# Side-chain swaps in a nanobody against a phage-related protein

The target is a phage-related protein from Pseudomonadota.

Target sequence (possibly one domain): MKKISAHFFKTDSGNQPVKEWLLMLGDPDKKIIGQDIKSIEFGWPRDYQPPTLVKNLHGKVNEVRSNISDGRIARVLFAVIDQKMVLLHGFVKKSQKTPKADLDLAKSRLRDYERG

Starting nanobody (both chains numbered sequentially): QVQLQESGGGLVQPGGSLRLSCAASGSSFFKAIAGWYRQVPGKERELVATIFSRGITVFADSARGRFTISRGNAKNTVYLQMNNLKPEDTAVYYCWSDDDFFGSDETWGQGTQVTVSS

This is the structural model for those sequences.
Amino acid sequence: MKKISAHFFKTDSGNQPVKEWLLMLGDPDKKIIGQDIKSIEFGWPRDYQPPTLVKNLHGKVNEVRSNISDGRIARVLFAVIDQKMVLLHGFVKKSQKTPKADLDLAKSRLRDYERG
Amino acid sequence: QVQLQESGGGLVQPGGSLRLSCAASGSSFFKAIAGWYRQVPGKERELVATIFSRGITVFADSARGRFTISRGNAKNTVYLQMNNLKPEDTAVYYCWSDDDFFGSDETWGQGTQVTVSS
Repeated sequence: MKKISAHFFKTDSGNQPVKEWLLMLGDPDKKIIGQDIKSIEFGWPRDYQPPTLVKNLHGKVNEVRSNISDGRIARVLFAVIDQKMVLLHGFVKKSQKTPKADLDLAKSRLRDYERG
Repeated sequence: QVQLQESGGGLVQPGGSLRLSCAASGSSFFKAIAGWYRQVPGKERELVATIFSRGITVFADSARGRFTISRGNAKNTVYLQMNNLKPEDTAVYYCWSDDDFFGSDETWGQGTQVTVSS
């Protein structure tokens, strides 16, 4: 049924930064983002419409963009490893480009995840 | 809890069309996610099409290009338009609804038979 399953990245200290960020956003924004994540779980890698839901940023790091309340755009950076959609980093930005710092954080967390 | 009722199944010739409907009964409304699965006897249920409240859709390979999924104006009905039907599409079609990633809470209809035969 699902093609992949979403999982929260966990830091060495046990924190789940994307989960915590989603809780801070609260409803309805959390629900909007959750639906977009679930659509990727069902349609990965390219069966969801529109195809622009996901953008590949660098290597295995992808971005899903969600239009949330007050005209904001939430961005969740993720990688798909062994049929797991690992949620690496979430943020809200007004700019169209993904900031380098946010991408670098996602890359670092992906390296940590793949080591262990 | 949402209760779902399918309609529109039946017998149709190859190349024909059918429109399946699924209604949330009573004063209930669909959860954020709705869709259709189908089951051939002796096989597992398989996804046919899903529609999310934001309008994102997902289709199985066998349905892409031939089927469309939509919500009704009042958001208590979901439709599956099936065109260019093939004998392989013969199955029981189930309406389905679910919540988002954070709290799965599936609801299933009782199913409607679609038979594609000469």

All structures and effects described here were computed, and none comes from a binding measurement.

(1) The CDR3 swap D100G gave a predicted loss. The binder's D100 had rested against target K31, G34 and Q35 and formed a salt bridge with that lysine. Glycine offers neither charge nor side chain, and the mutant could not be placed reliably, suggesting that the starting design relied on this aspartate.

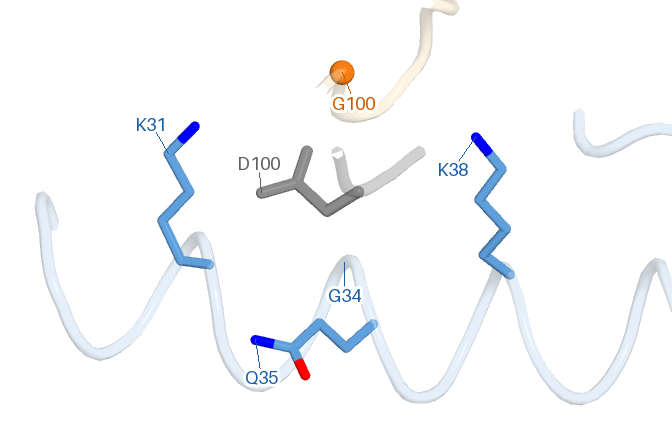
D100G overlaid on the earlier pose near target K31, G34, Q35 and K38, with the old side chain gray, the new residue orange and the target blue. Each close-up shows one of several predicted models, with close polar atoms joined by dashes; the text follows the consensus of the predictions, so the two can differ.

(2) For I56T in CDR2, the result was a predicted loss. The isoleucine had lain against target S39 and L53, whereas the mutant's position was uncertain. Threonine is smaller and more polar, so it probably covered this partly nonpolar patch less well.

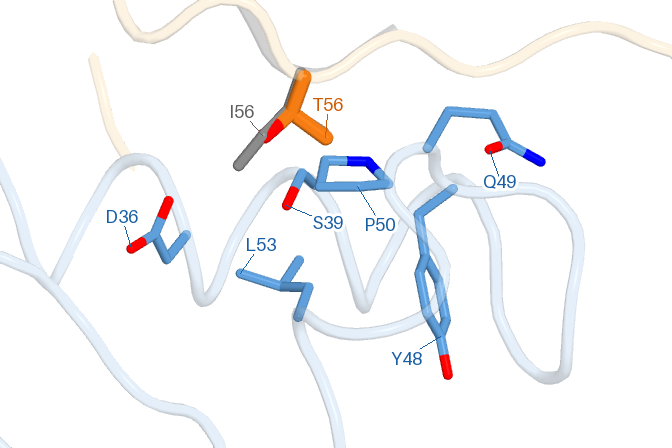
I56T near target S39, Y48 and L53.

(3) Combining I56H in CDR2 with D98K and D99Q in CDR3 brought a large predicted loss, with no dependable binding arrangement. Besides replacing the isoleucine, the mutant removed the salt bridges from binder D98 to target K38 and from binder D99 to target K31. A lysine facing K38 would plausibly be repelled, though that swap was not tested alone.

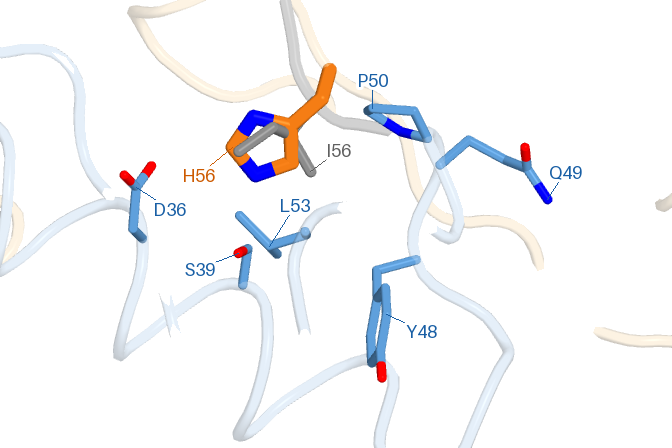
I56H overlaid on the earlier pose near target S39, Y48 and L53.

(4) R54N in CDR2, with D100G and F101I in CDR3, produced a large predicted loss. Binder R54 had paired with target D36, and binder F101 had reached target A6, F8, G34, I37 and L87. The mutant gave up charge pairs and an aromatic ring at once, and its docking was too uncertain to show which mattered most.

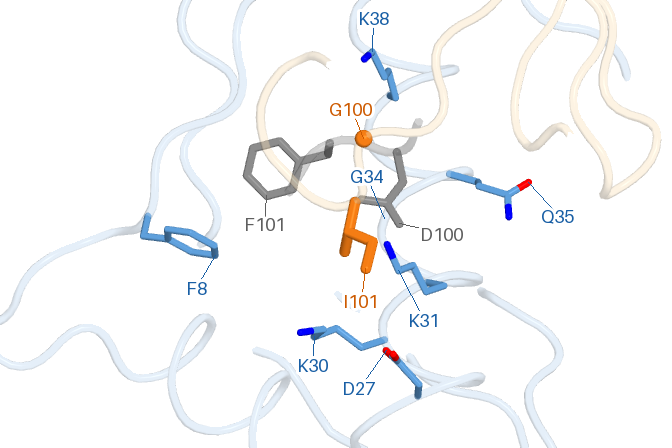
F101I and D100G overlaid on the earlier pose near target F8, K31, G34 and Q35.

(5) The CDR3 swaps D98Y, F101L and F102L led to a large predicted loss. Binder F102 had sat against target F8, L22, K30 and G34, sharing a largely hydrophobic surface with F101. Two leucines may have filled it poorly, while tyrosine could not replace the salt bridge to target K38. No clear complex emerged.

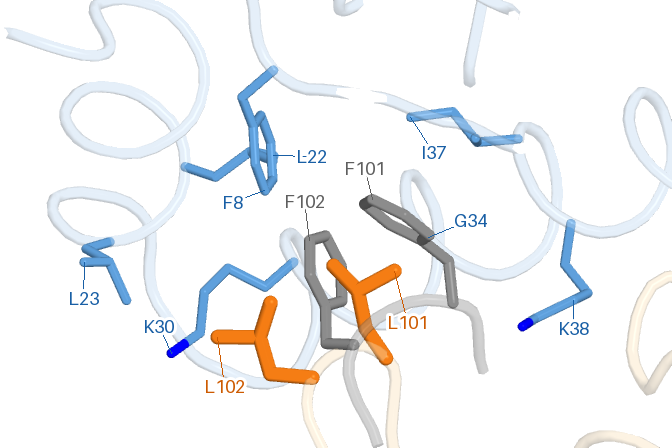
F101L and F102L near target F8, L22, G34 and I37.

(6) With A32L in CDR1 and W96K and D100Q in CDR3, the prediction was a large loss. Binder A32 had touched target Q35, and W96 had leaned on target F42. Added bulk at 32, a charge replacing the aromatic contact, or the missing acid at 100 could each explain why the mutant had no reliable placement.

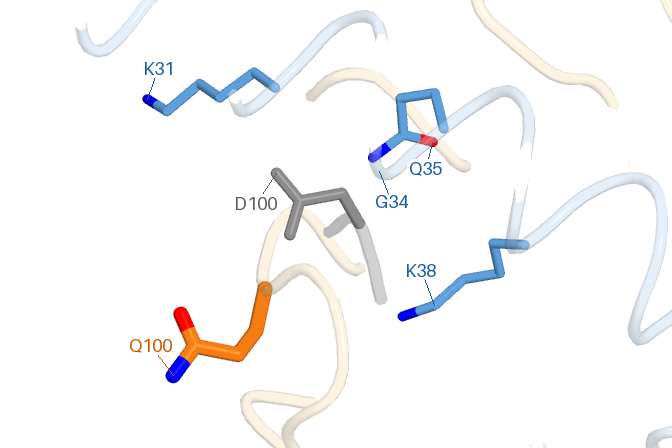
D100Q near target K31, G34, Q35 and K38.

(7) Swapping S53D, R54K and I56L, all in CDR2, caused a large predicted loss and left the binding mode unresolved. Binder S53 had hydrogen-bonded to target Q35. Lysine and leucine retained the general chemistry of their predecessors, but aspartate put a negative charge near the residue that faced target D36, a possible source of repulsion.

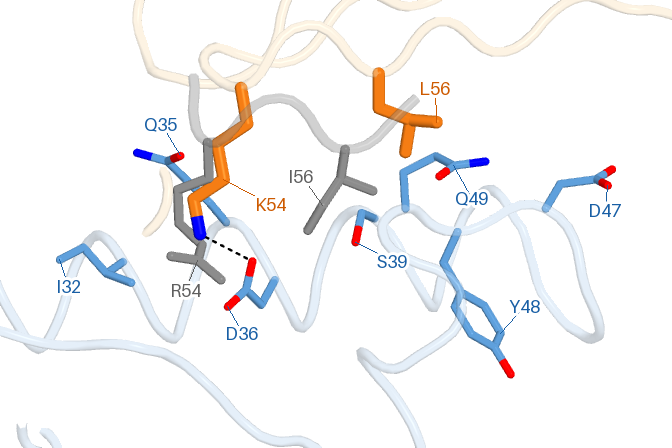
I56L and R54K near target D36, S39 and Y48.

(8) S53G in CDR2, joined by D100W and F101L in CDR3, gave a large predicted loss. The binder gave up the hydroxyl that bonded to target Q35, the acid that paired with target K31 and the ring that met target F8. Without a trustworthy complex, these effects could not be separated. The starting design was still the running best.

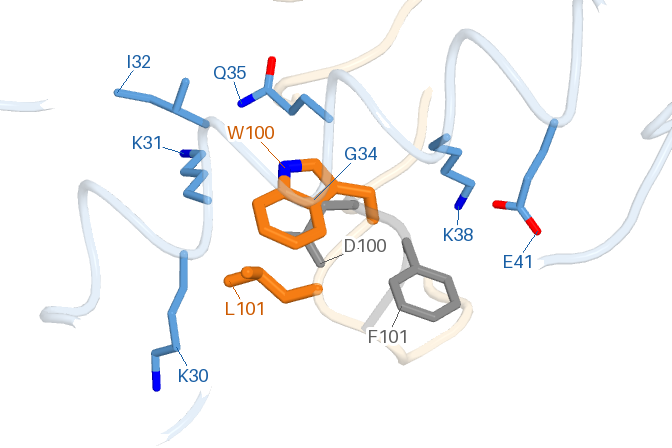
D100W and F101L near target K31, G34, Q35 and K38.

(9) The CDR2 swaps S53T, R54N and T57R yielded a predicted gain and were carried forward. Binder T53 kept the hydrogen bond to target Q35, while N54 exchanged a salt bridge for hydrogen bonds to target D36 and S39. An amide can both donate and accept, which may suit this polar stretch of helix. Binder R57 lost threonine's backbone bond to target Q49 and only grazed D47. Binder I56 now met target Y48, and framework D61 no longer lay near the like-charged target D47. No single swap could be credited.

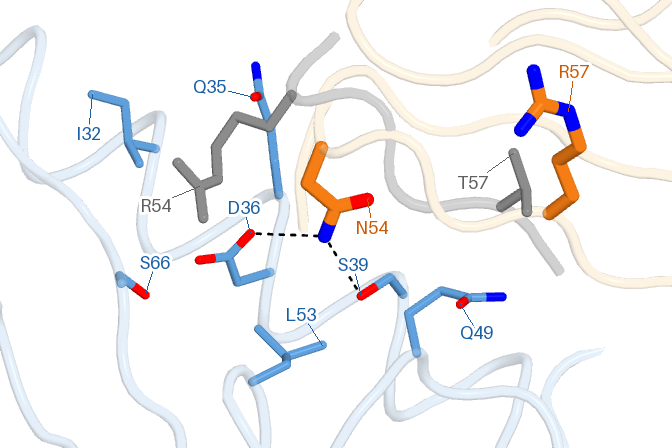
R54N and T57R near target D36, S39 and Q49.

(10) I33A in CDR1, with F101V and D105N in CDR3, brought a predicted gain, making this mutant the running best. Binder A33 gave up its contact with target K38, V101 lay on target G34 and Q35 instead of reaching F8 and L87, and position 105 had no steady contact before or after. Binder A32 and D98 now rested against target K38, and D100 took over the backbone hydrogen bond to it from D99, which also lost its salt bridge to target K31. The smaller side chains may have let the loops settle differently along the helix.

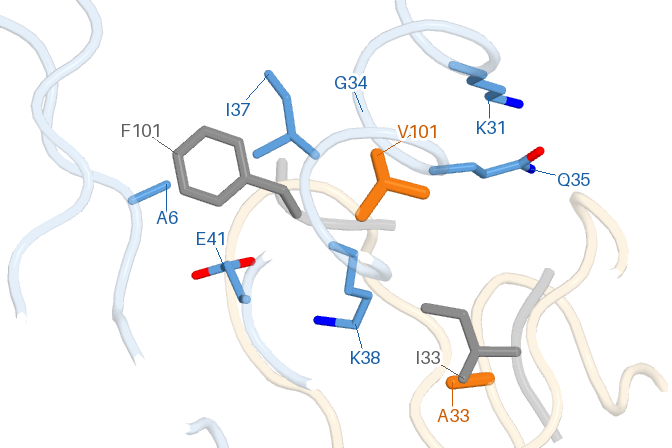
F101V and I33A near target G34, Q35 and K38.

(11) The CDR1 swap A32G gave a predicted gain and was kept. Alanine had pressed on target K38, whereas glycine only brushed Q35. Binder F102 added a contact with target I37, although D98 stopped packing against target K38 and framework Y37 lost a hydrogen bond to the backbone of target M1. Removing the methyl group perhaps gave the loops room or flexibility to seat better.

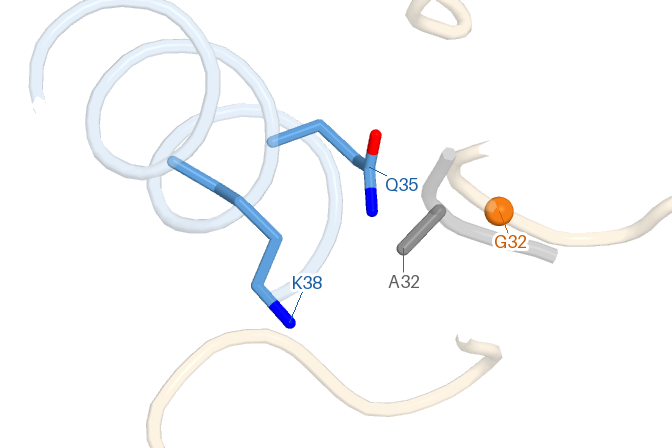
A32G near target Q35 and K38.

(12) D100G, applied to this running best, left the prediction essentially unchanged and was not adopted. The binder's backbone hydrogen bond at 100 moved from target K38 to Q35. Binder A33 gained a backbone bond to target Q35, while T53 lost its bond there and V101 lost contact with target G34 and Q35. The aspartate no longer paired with target K31 in this background, which may explain why the swap that hurt in mutant 1 was now tolerated.

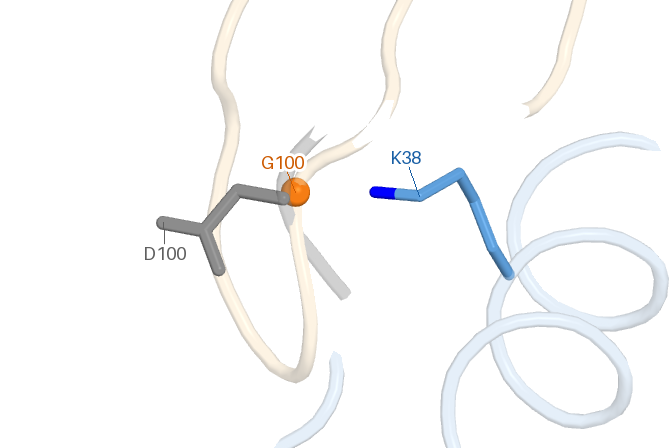
D100G near target K38.

(13) K31L in CDR1, R57T in CDR2 and V101I in CDR3 together produced a predicted loss. Binder K31 had made a backbone hydrogen bond to the target's own K31, but neither L31 nor T57 held a steady contact. Valine had fitted against target K31, G34 and Q35, whereas isoleucine only skimmed the helix, and binder T53 lost its bond to target Q35. The longer side chain may have fitted less snugly, though it was not isolated.

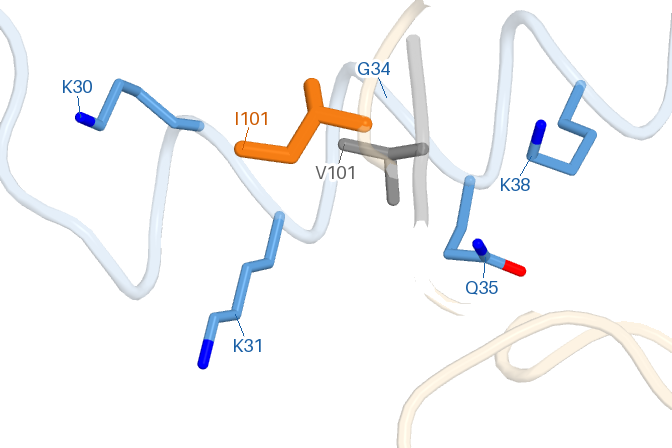
V101I near target K31, G34 and Q35.

(14) For T53L and R57L in CDR2 plus F102H in CDR3, the outcome was a large predicted loss. Binder L53 still touched target Q35 but had no hydroxyl to bond with it, while L57 restored the backbone bond to target Q49. Histidine at 102 kept only target F8, losing L22, K30, G34 and I37, and binder V101 slipped off G34 and Q35. A smaller, polar ring probably suited this hydrophobic site poorly.

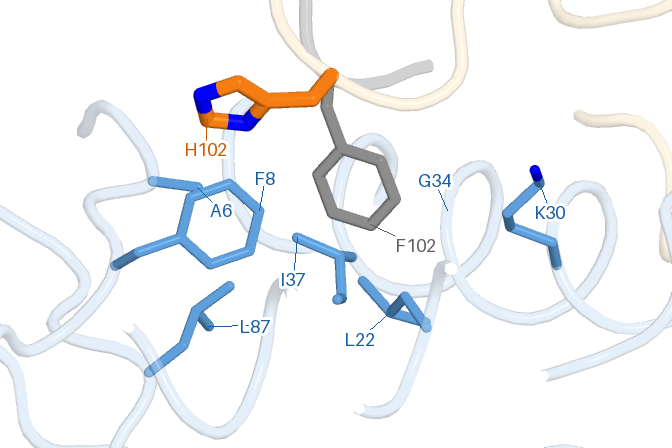
F102H near target F8, L22, G34 and I37.

(15) G103A in CDR3 made no appreciable difference to the prediction, and glycine was retained. Both binder residues hydrogen-bonded to target K38 through the backbone, an interaction that an added methyl group apparently left undisturbed.

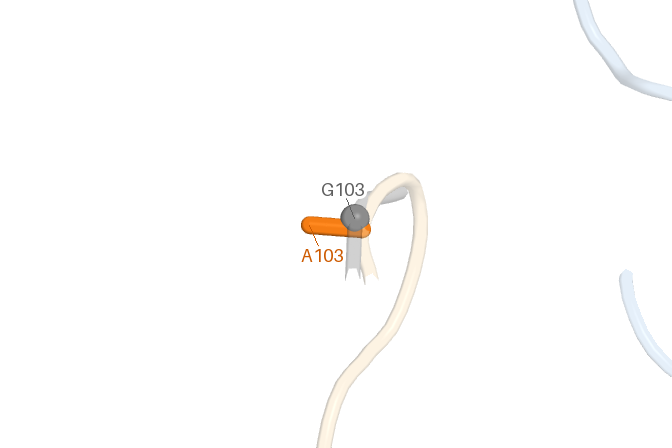
G103A, with no target residue close enough to be drawn.

(16) At the same position, G103Y gave a predicted loss. The backbone bond to target K38 survived, and binder Y37 regained its bond to target M1, so the contacts did not explain the result. The loop may accommodate a small side chain more easily than a bulky ring.

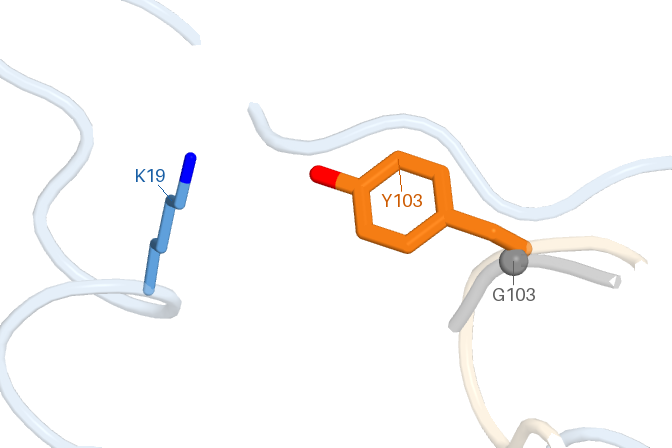
G103Y near target K19.

(17) N54S and I56V in CDR2, with F102Y in CDR3, resulted in a predicted loss. Binder S54 still bonded to target D36 but not S39, and V56 traded target Y48 for L53. Tyrosine at 102 hydrogen-bonded to the backbone of target K30 and G34 but lost contact with F8 and I37. These bonds, and new ones from binder Y37 and R57, apparently did not make up for the lost contacts.

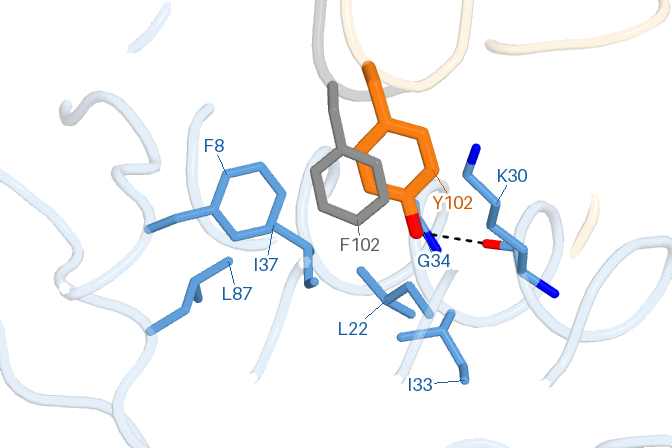
F102Y near target F8, K30, G34 and I37.

(18) K31H and A33N in CDR1, with F102L in CDR3, gave a large predicted loss and no credible placement on the target. Binder K31 had bonded through the backbone to target K31, and A33 had only lightly touched target Q35. Leucine may have underfilled the site that phenylalanine occupied between target F8, L22 and I37, though the CDR1 swaps could also have contributed.

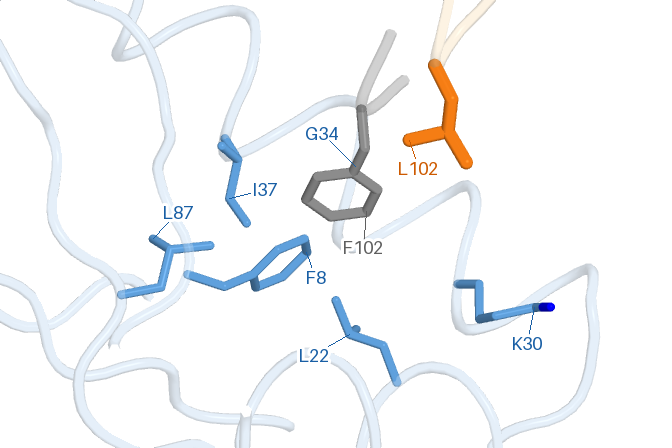
F102L near target F8, L22 and I37.

The best design overall was mutant 11, carrying A32G, I33A, S53T, R54N, T57R, F101V and D105N. It showed a large predicted gain over the start, and its interface was modelled with confidence.

Final nanobody: QVQLQESGGGLVQPGGSLRLSCAASGSSFFKGAAGWYRQVPGKERELVATIFTNGIRVFADSARGRFTISRGNAKNTVYLQMNNLKPEDTAVYYCWSDDDVFGSNETWGQGTQVTVSS

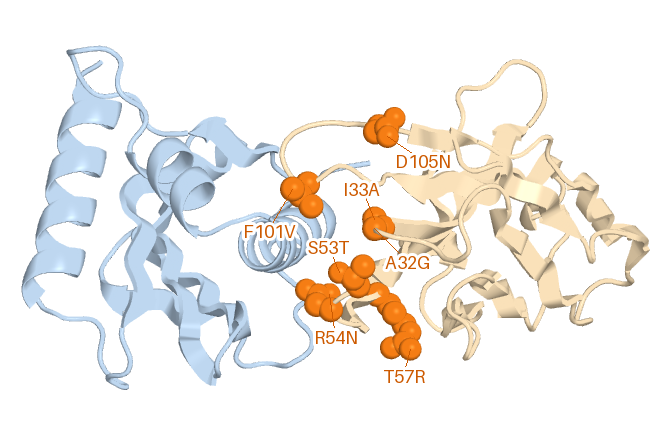
The final complex, with the target pale blue, the binder pale orange and side chains that differ from the start as orange spheres.

The predictions favor a binder that follows the target helix from K30 to G43. In CDR3, they favor phenylalanine at 102 against target F8, L22 and I37, a compact valine at 101, and tryptophan at 96 against target F42. Target K38 is met by an acid at binder 98 and by backbone bonds from 100 and 103. In CDR2, the favored pattern is a small hydroxyl side chain at 53 for target Q35, asparagine at 54 for D36 and S39, and nonpolar F52, I56 and V58 covering the surface around target S39, F42 and Y48. Binder K31 adds a backbone bond, and framework R64 pairs with target D47.

Small residues are preferred at binder 32, 33 and 103. The predictions discourage threonine at 56 and tyrosine at 103, each tested alone. Replacing F102, W96 or D98 also looks unfavorable, although those swaps were only seen in combination. Any preference may depend on neighboring residues, as the two results for D100G showed.